# Mutational Analysis of a Nanobody Designed Against an Enterobacterales Acetyltransferase

Target acetyltransferase: MSIIEIIKEFKLNPGLKSKLAVFFFRLATYHANSNIILYPFTLFFLLMHKIFNELIFGVEISYKAKIGNGFVIWHAYSVVISSRCSIGKNFHIRQCCTCGANRSLGAGVVRIGDNVSMGANSCILGDDIAIGNNVKLGAGVILMKDVPDDSIIIGHKPIIKNANGDIIS

Starting nanobody: QVQLQESGGGLVQAGGSLRLSCAASGSISSFKLMGWYRQAPGKQRELVAVIRQVGTGYADSVKGRFTISRDNAKNTVYLQMDSLRPEDTAVYYCNALQVLFGAFHYWGQGTQVTVSS

Backbone model:
Amino acid sequence: MSIIEIIKEFKLNPGLKSKLAVFFFRLATYHANSNIILYPFTLFFLLMHKIFNELIFGVEISYKAKIGNGFVIWHAYSVVISSRCSIGKNFHIRQCCTCGANRSLGAGVVRIGDNVSMGANSCILGDDIAIGNNVKLGAGVILMKDVPDDSIIIGHKPIIKNANGDIIS
Amino acid sequence: QVQLQESGGGLVQAGGSLRLSCAASGSISSFKLMGWYRQAPGKQRELVAVIRQVGTGYADSVKGRFTISRDNAKNTVYLQMDSLRPEDTAVYYCNALQVLFGAFHYWGQGTQVTVSS
């Protein structure tokens, strides 16, 4: 990504915490995603990414993850994106989401298309999963299989009980 | 530091059942995710099942045969494995993801499951 695209992406993110989270991620990995050679700055921002994002914010985005421009984090807290993820443009992720398998296992690649959004507390997990373009995951959804373009994934409806234990839904 | 200890593995005939347990040394109510992975000889480790406070997920190869559950009072996650097949033979690992100051991944040492034909 160019520096202009990084600044544009910074402006898309809501609030200071999300702006810093994406900005440190981009600067730490921009030489892997662009032709700009700024190795001393990359090392410094890799350290800043580690300290602020992983240790302070609880935002673990592998600097090896491939994420297209227009990346937006809503409520930068408890977000995990593994190194095995390849994600297209305009990816939106909310708090408490997990994308990709456990990074220490060498799991297969999780491929995600353009214009995908993950609702709060949702997961995309598994080996060699392909997610199409324009996919929307509802809040709390655990997705472990391929989905085609334009899919909307919603969870099961809750079971509602009264104080006596009777089901009322 | 949380430790995870698996138990319940063993030898079973095809069509049989086993229940794996994963006991945690601390409260499991604070974990973002817990789950089971398996690694068959000569293959890469694969995700089998995951559980959160609400909601579960399963690999297609085990859906309908395996059930993941948790007991927060006992700090234990279970994997009930029914209708076992020889291809389910693997070392099964318990895993937990906790996000506090950074993301912490915890692994058990594994328990062997062998399904004979």

The target site comprised strand residues, including Glu60, Val80, Thr98, Cys123 and Leu125, bordered by loops and by helical Glu54 and Leu55. All structures were modelled, and every effect on binding came from a calculated assessment of the interface rather than an experiment. Numbering runs sequentially along each chain, without an antibody scheme, and residues are the nanobody's unless assigned to the target.

## Trial 1. p.Lys32Leu and p.Ala103Leu

Together, p.Lys32Leu and p.Ala103Leu were predicted to be strongly deleterious. Lys32 in CDR1 had hydrogen-bonded to the backbone of target Ser78, Cys96 and Cys97, while Ala103 in CDR3 lay against target Glu60. The variant could not be placed reliably. Leucine's side chain cannot donate hydrogen bonds, a plausible cause, although neither mutation was isolated here.

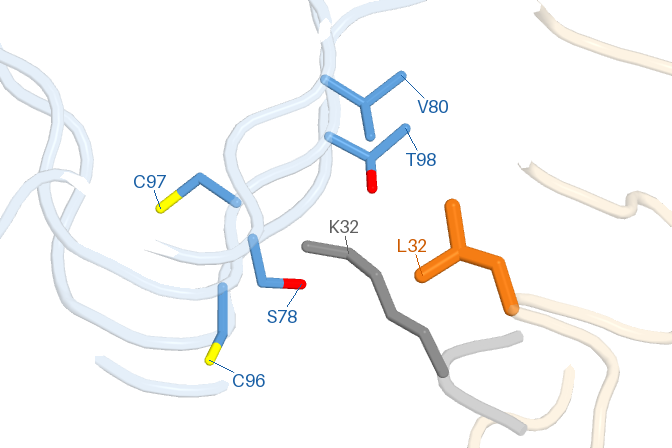
The p.Lys32Leu site, with the old side chain in gray, the new in orange, and target Ser78, Val80, Cys96, Cys97 and Thr98 in blue. Each close-up shows one of several predicted models, with close polar atoms joined by dashes; a bond that most other predictions lack is treated as absent in the text.

## Trial 2. p.Val50Asp and p.Arg52Lys

The CDR2 pair p.Val50Asp and p.Arg52Lys was predicted to be highly deleterious. Val50 had packed against target Leu125 and Ile142, and Arg52 had hydrogen-bonded to target Asn121. No dependable binding mode emerged. Burying a carboxylate against hydrophobic residues was probably costly, and lysine may not have reproduced arginine's bonding.

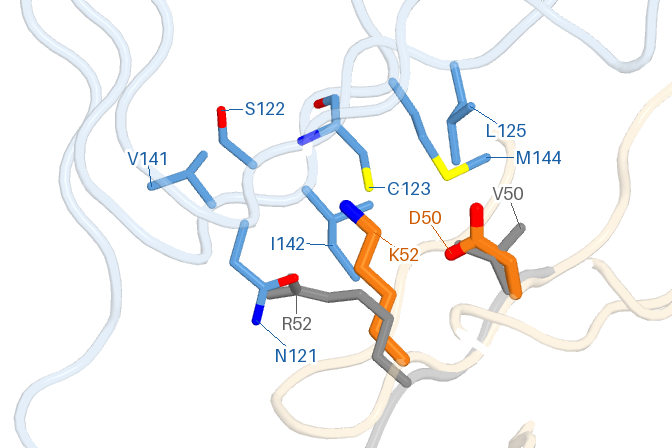
The p.Val50Asp and p.Arg52Lys variant laid onto the earlier pose, with target Asn121, Cys123, Leu125 and Ile142.

## Trial 3. p.Thr56Ser and p.Phe101Gly

Combining p.Thr56Ser with p.Phe101Gly was predicted to be neutral, and neither was kept. Thr56 in CDR2 had only grazed target Ile142, and Phe101 in CDR3 target Glu54 and Leu55. In the variant, which bound in a different pose, Ser56 had no consistent partner and Gly101 brushed target Arg111. Neither original side chain appeared essential.

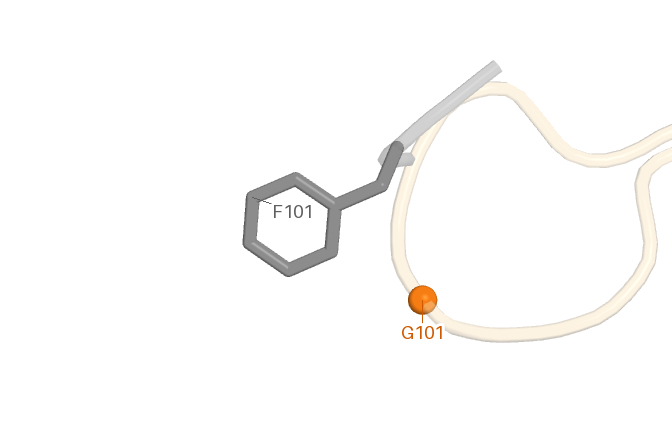
The p.Phe101Gly site, with the old binder laid onto the new pose and no target residue close enough to draw.

## Trial 4. p.Ala59Arg

The CDR2 mutation p.Ala59Arg was predicted to be beneficial and gave a new running best. Alanine had scarcely reached target Met144, whereas the long, positively charged arginine formed a salt bridge with target Asp127. This pairing apparently outweighed the loss of packing between Val99 and target Gly58.

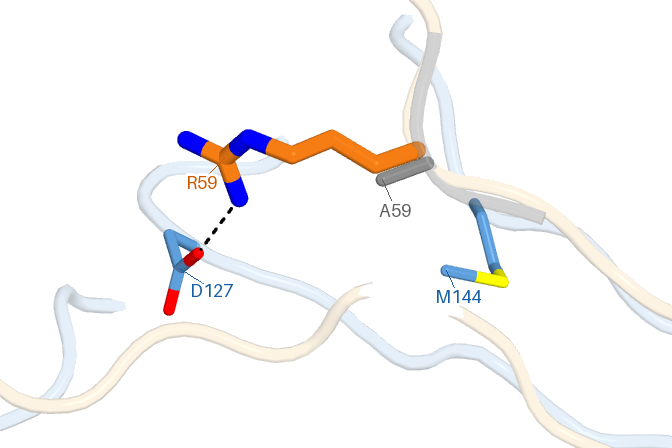
The p.Ala59Arg site with target Asp127 and Met144.

## Trial 5. p.Ala103Leu

Alone, p.Ala103Leu was predicted to be deleterious and was discarded. Leucine kept alanine's packing on target Glu60 and extended it to target Val80, so the contacts did not explain the decline. The pose survived, however, which pointed to the loss of Lys32 as the larger problem in trial 1.

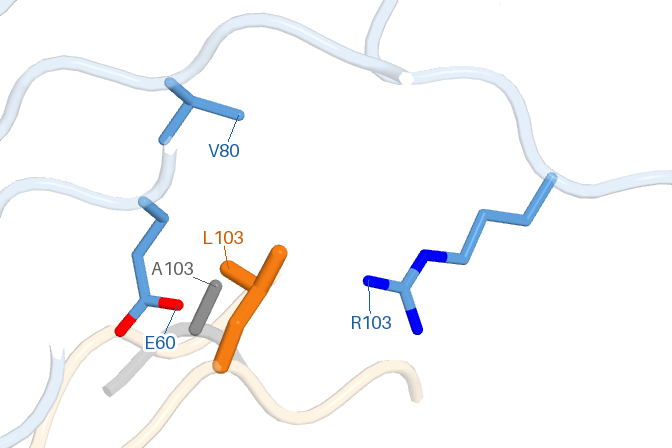
The p.Ala103Leu site with target Glu60, Val80 and Arg103.

## Trial 6. p.Leu33Thr and p.Arg59Lys

A strongly deleterious effect was predicted for p.Leu33Thr with p.Arg59Lys. Leu33 in CDR1 had rested on target Thr98 and Leu125, and Arg59 had paired with target Asp127. The variant's placement was uncertain. Because lysine preserved the charge, the shorter, more polar threonine was the likelier cause, though this was not tested separately.

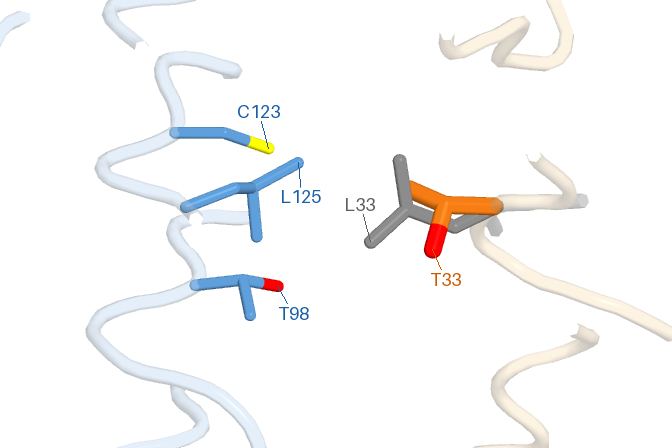
The p.Leu33Thr site with target Thr98, Cys123 and Leu125.

## Trial 7. p.Tyr58His and p.Leu97Tyr

Jointly, p.Tyr58His and p.Leu97Tyr were predicted to be severely deleterious. Tyr58 in CDR2 and Leu97 in CDR3 had made only marginal contact with target Met144 and Thr98, respectively, yet no convincing complex was obtained. Such light contacts offered little explanation, although a bulky ring at position 97 may have crowded the interface.

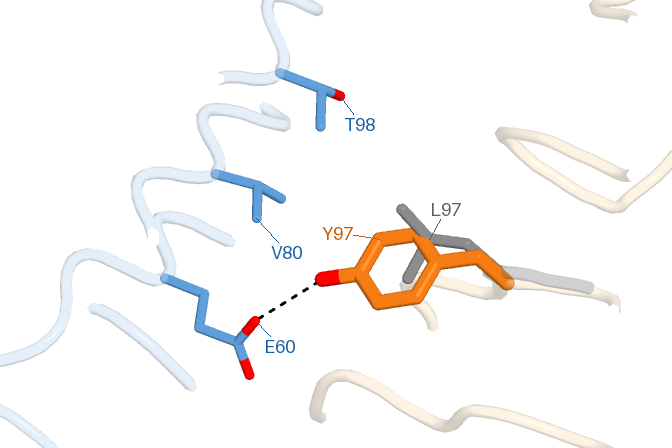
The p.Leu97Tyr site with target Glu60, Val80 and Thr98.

## Trial 8. p.Gly55Tyr

The single mutation p.Gly55Tyr was predicted to be strongly deleterious. Gly55 in CDR2 had just touched target Ile142, and with tyrosine the binding mode was unresolved. The position may have lacked room for a large side chain, or required a backbone conformation that favors glycine.

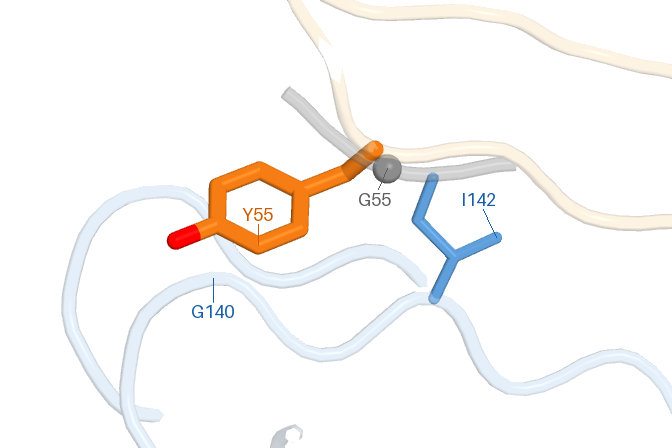
The p.Gly55Tyr site with target Gly140 and Ile142.

## Trial 9. p.Arg52Thr and p.Gly57Thr

Introducing p.Arg52Thr and p.Gly57Thr into CDR2 was predicted to be deleterious. Thr52 still packed on target Ile142 but gave up arginine's contacts with target Asn121 and Cys123. Thr57 pressed on target Ile142 and Met144, which glycine had only skimmed. Elsewhere, Val54 gained packing on target Asn121 and His105 on target Asn102, while Lys32 lost its hydrogen bond to target Thr98. The added packing seemingly did not repay the losses.

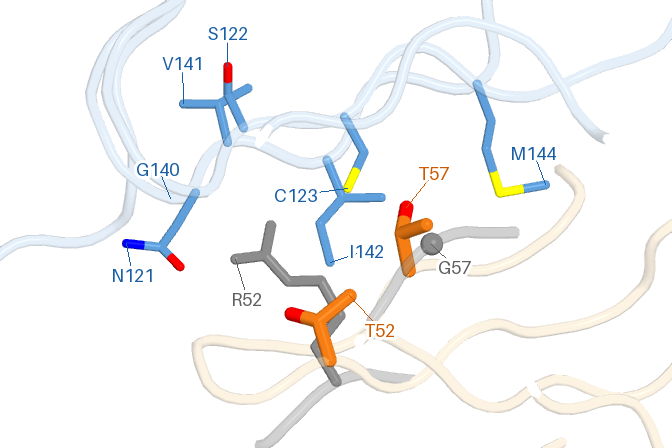
The p.Arg52Thr and p.Gly57Thr sites with target Asn121, Cys123, Ile142 and Met144.

## Trial 10. p.Thr56His and p.Phe101Ile

The prediction for p.Thr56His with p.Phe101Ile was neutral, leaving the running best unchanged. Histidine, like threonine, only grazed target Ile142. Isoleucine packed against target Leu55 more closely than phenylalanine had, but Arg52 lost contact with target Cys123. As in trial 3, both positions appeared permissive.

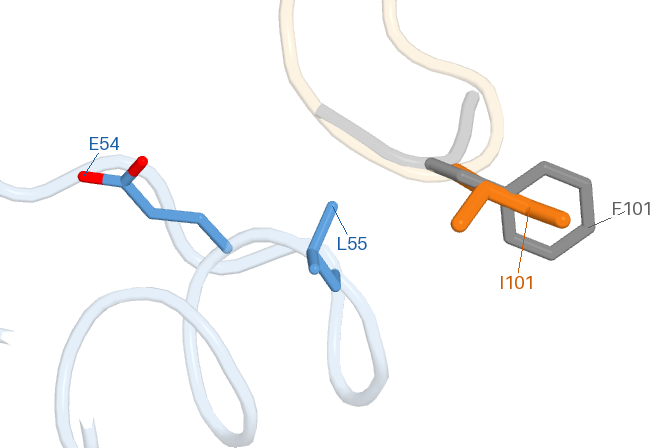
The p.Phe101Ile site with target Glu54 and Leu55.

## Trial 11. p.Val99Asp

In CDR3, p.Val99Asp was predicted to be highly deleterious. Valine had packed on target Ser78, whereas the aspartate variant had no trustworthy pose. A carboxylate here would probably have been costly to strip of water, and may have been repelled by nearby target Glu60.

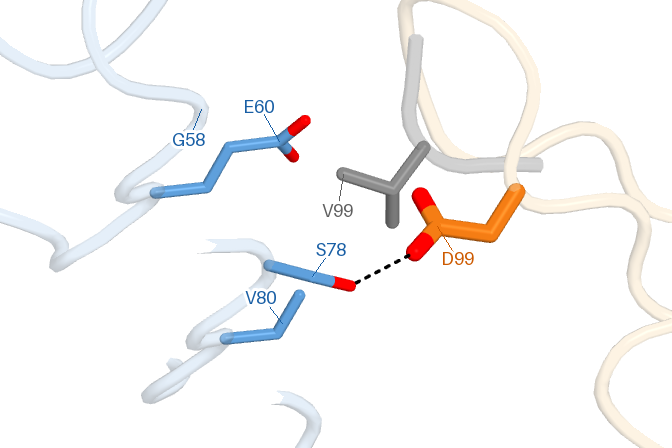
The p.Val99Asp site with target Gly58, Glu60, Ser78 and Val80.

## Trial 12. p.Thr56Ile and p.Arg59Met

Pairing p.Thr56Ile with p.Arg59Met was predicted to be deleterious. Position 56 kept its faint contact with target Ile142, but uncharged methionine replaced the salt bridge to target Asp127 with a slight touch on target Met144. His105 gained packing on target Asn102, and Leu33 lost it on target Leu125. Given the tolerance seen at position 56, removing the charge was the more probable cause.

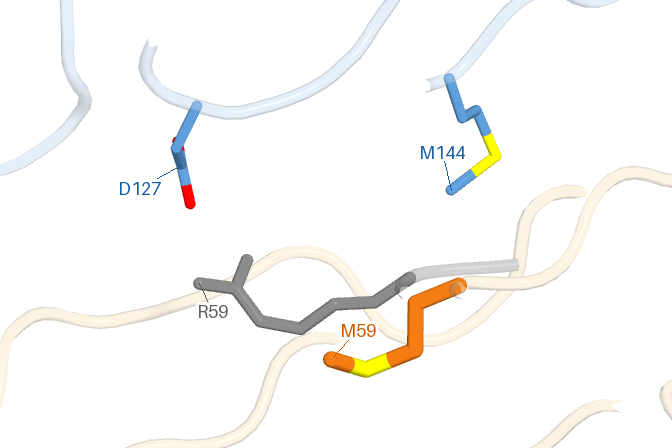
The p.Arg59Met site with target Asp127 and Met144.

## Trial 13. p.Arg52Gly and p.His105Asn

Together, p.Arg52Gly and p.His105Asn were predicted to be beneficial, and both entered the running best. Glycine surrendered arginine's hydrogen bond to target Asn121 and its packing, retaining only a light contact with target Ile142. Position 105 in CDR3 exchanged a glancing contact with target Asn102 for one with target Arg103. Meanwhile, Leu33 gained packing on target Cys123, and Val54 on target Asn121 and Gly140. Removing arginine's bulk may have let these neighbors settle closer, but neither mutation could be credited alone.

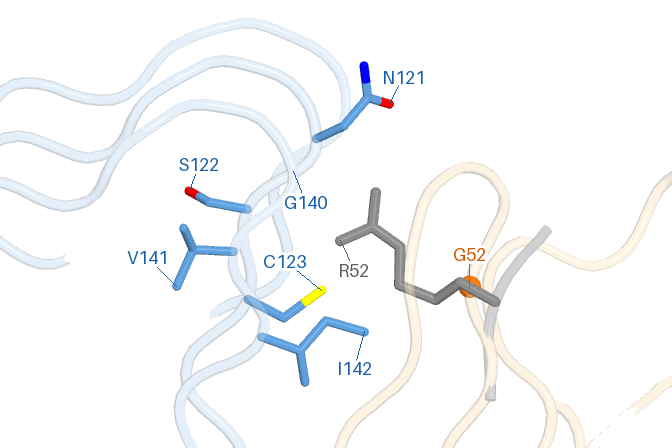
The p.Arg52Gly site with target Asn121, Cys123, Gly140 and Ile142.

## Trial 14. p.Arg59Glu

The charge reversal p.Arg59Glu was predicted to be strongly deleterious. In the running best, Arg59 no longer showed its salt bridge and merely brushed target Met144, as did glutamate. Direct contacts therefore did not explain the result, but longer-range repulsion from target Asp127 would fit the earlier preference for arginine over alanine.

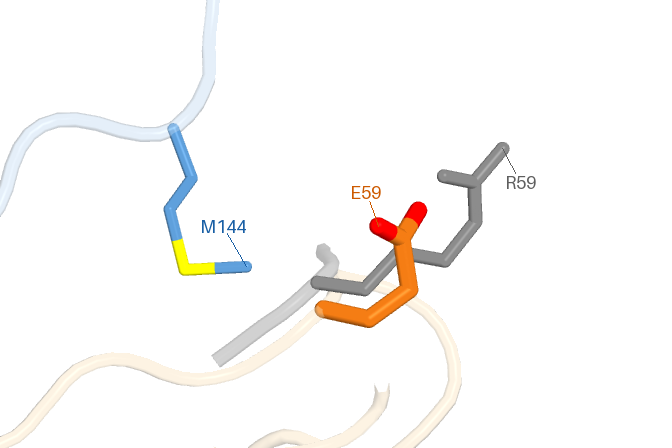
The p.Arg59Glu site with target Met144.

## Trial 15. p.Gly52Arg and p.Asn105Met

For p.Gly52Arg with p.Asn105Met, the predicted effect was severely deleterious. Gly52 had lightly touched target Ile142, and Asn105 target Arg103; the variant could not be positioned with confidence. Earlier designs had accommodated Arg52, so suspicion fell on the nonpolar methionine beside a polar target loop, or on the combination.

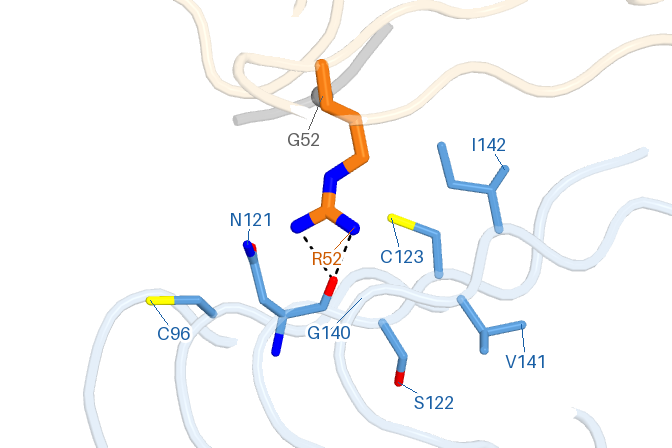
The p.Gly52Arg site with target Asn121, Cys123 and Ile142.

## Trial 16. p.Leu97Val and p.Gly102Asn

The CDR3 mutations p.Leu97Val and p.Gly102Asn were jointly predicted to be highly deleterious. Leu97 had skimmed target Val80 and Thr98, and Gly102 target Glu54, Leu55 and Glu60. No reliable pose remained. Replacing glycine may have distorted the loop, or valine may have supported it less well.

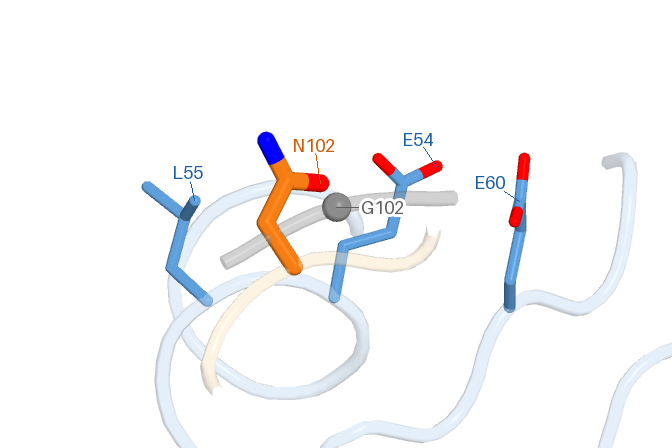
The p.Gly102Asn site with target Glu54, Leu55 and Glu60.

## Trial 17. p.Gly52Asn and p.Ala103Leu

The combination of p.Gly52Asn and p.Ala103Leu was predicted to be beneficial and became the running best. Asn52 added light contacts with target Asn121 and Cys123 to that with target Ile142. Leu103 preserved the backbone hydrogen bond and packing with target Glu60 and also reached target Val80, although Leu33 lost packing on target Thr98 and Cys123. Since the same leucine had been unfavorable in trial 5, either its effect depended on context or Asn52 supplied the gain.

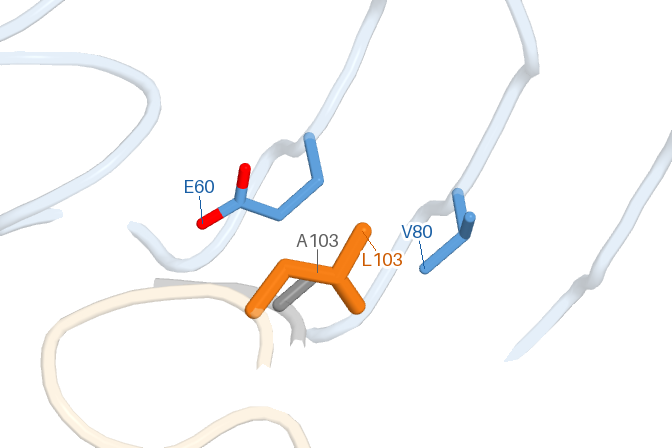
The p.Ala103Leu site with target Glu60 and Val80.

## Trial 18. p.Gly55Arg and p.Thr56Ile

In CDR2, p.Gly55Arg with p.Thr56Ile was predicted to be strongly deleterious. Both original residues had only grazed target Ile142, yet the variant lacked a credible pose. Ile56 had been compatible with a pose in trial 12, whereas replacing Gly55 had not in trial 8, which implicated the arginine.

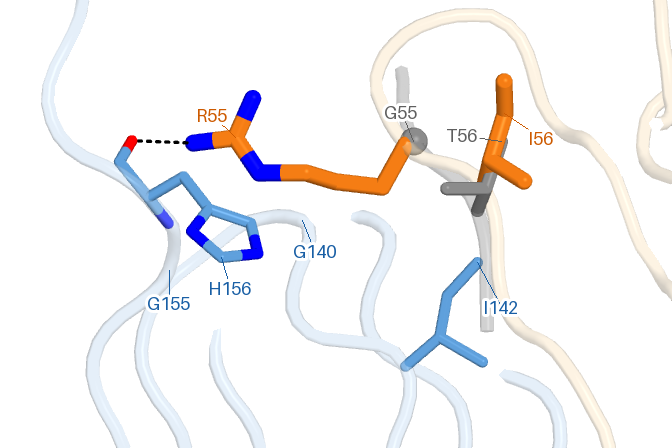
The p.Gly55Arg and p.Thr56Ile sites with target Gly140, Ile142, Gly155 and His156.

## Final design and requirements of the target

The best design came from trial 17 and differed from the start by p.Arg52Asn, p.Ala59Arg, p.Ala103Leu and p.His105Asn. Its interface was confidently modelled, and its predicted binding was far better than the starting nanobody's.

Final nanobody: QVQLQESGGGLVQAGGSLRLSCAASGSISSFKLMGWYRQAPGKQRELVAVINQVGTGYRDSVKGRFTISRDNAKNTVYLQMDSLRPEDTAVYYCNALQVLFGLFNYWGQGTQVTVSS

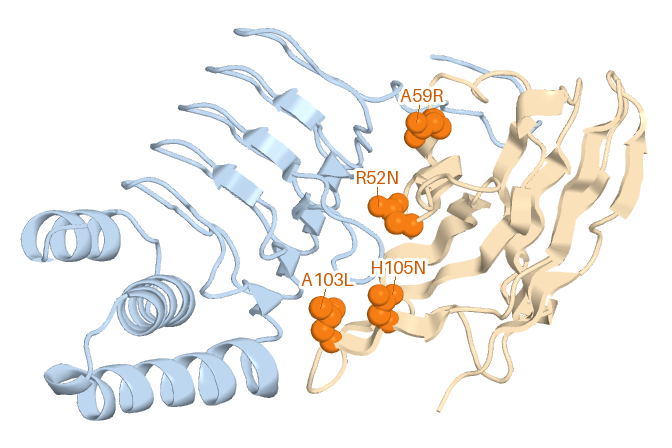
The final complex, with the target in pale blue, the binder in pale orange, and side chains that differ from the start as orange spheres.

The predictions favored a lysine at position 32, hydrogen-bonded to the backbone of target Ser78, Cys96 and Cys97, flanked by hydrophobic packing. Leu33, Val50 and Leu47 covered target Leu125, Ile142 and Met144, while Val54 met target Asn121 and Gly140. In CDR3, Val99 lay against target Gly58, and Leu103 against target Glu60 and Val80. The framework also contributed through contacts never varied here: Tyr37 packed on target Leu105, Trp107 hydrogen-bonded to target Ser104, and Asp60 formed a salt bridge with target Lys145.

Arginine was favored at position 59, near target Asp127, although its salt bridge did not persist. Glycine or asparagine at 52, asparagine at 105 and leucine at 103 helped only as parts of tested pairs, and positions 56 and 101 appeared tolerant. The predictions argued against acidic residues at 59 and 99 and bulky replacements for Gly55. With less certainty, because the mutations were paired, they also disfavored polar residues at 33 and 50 and changes to Lys32, Leu97 or Gly102.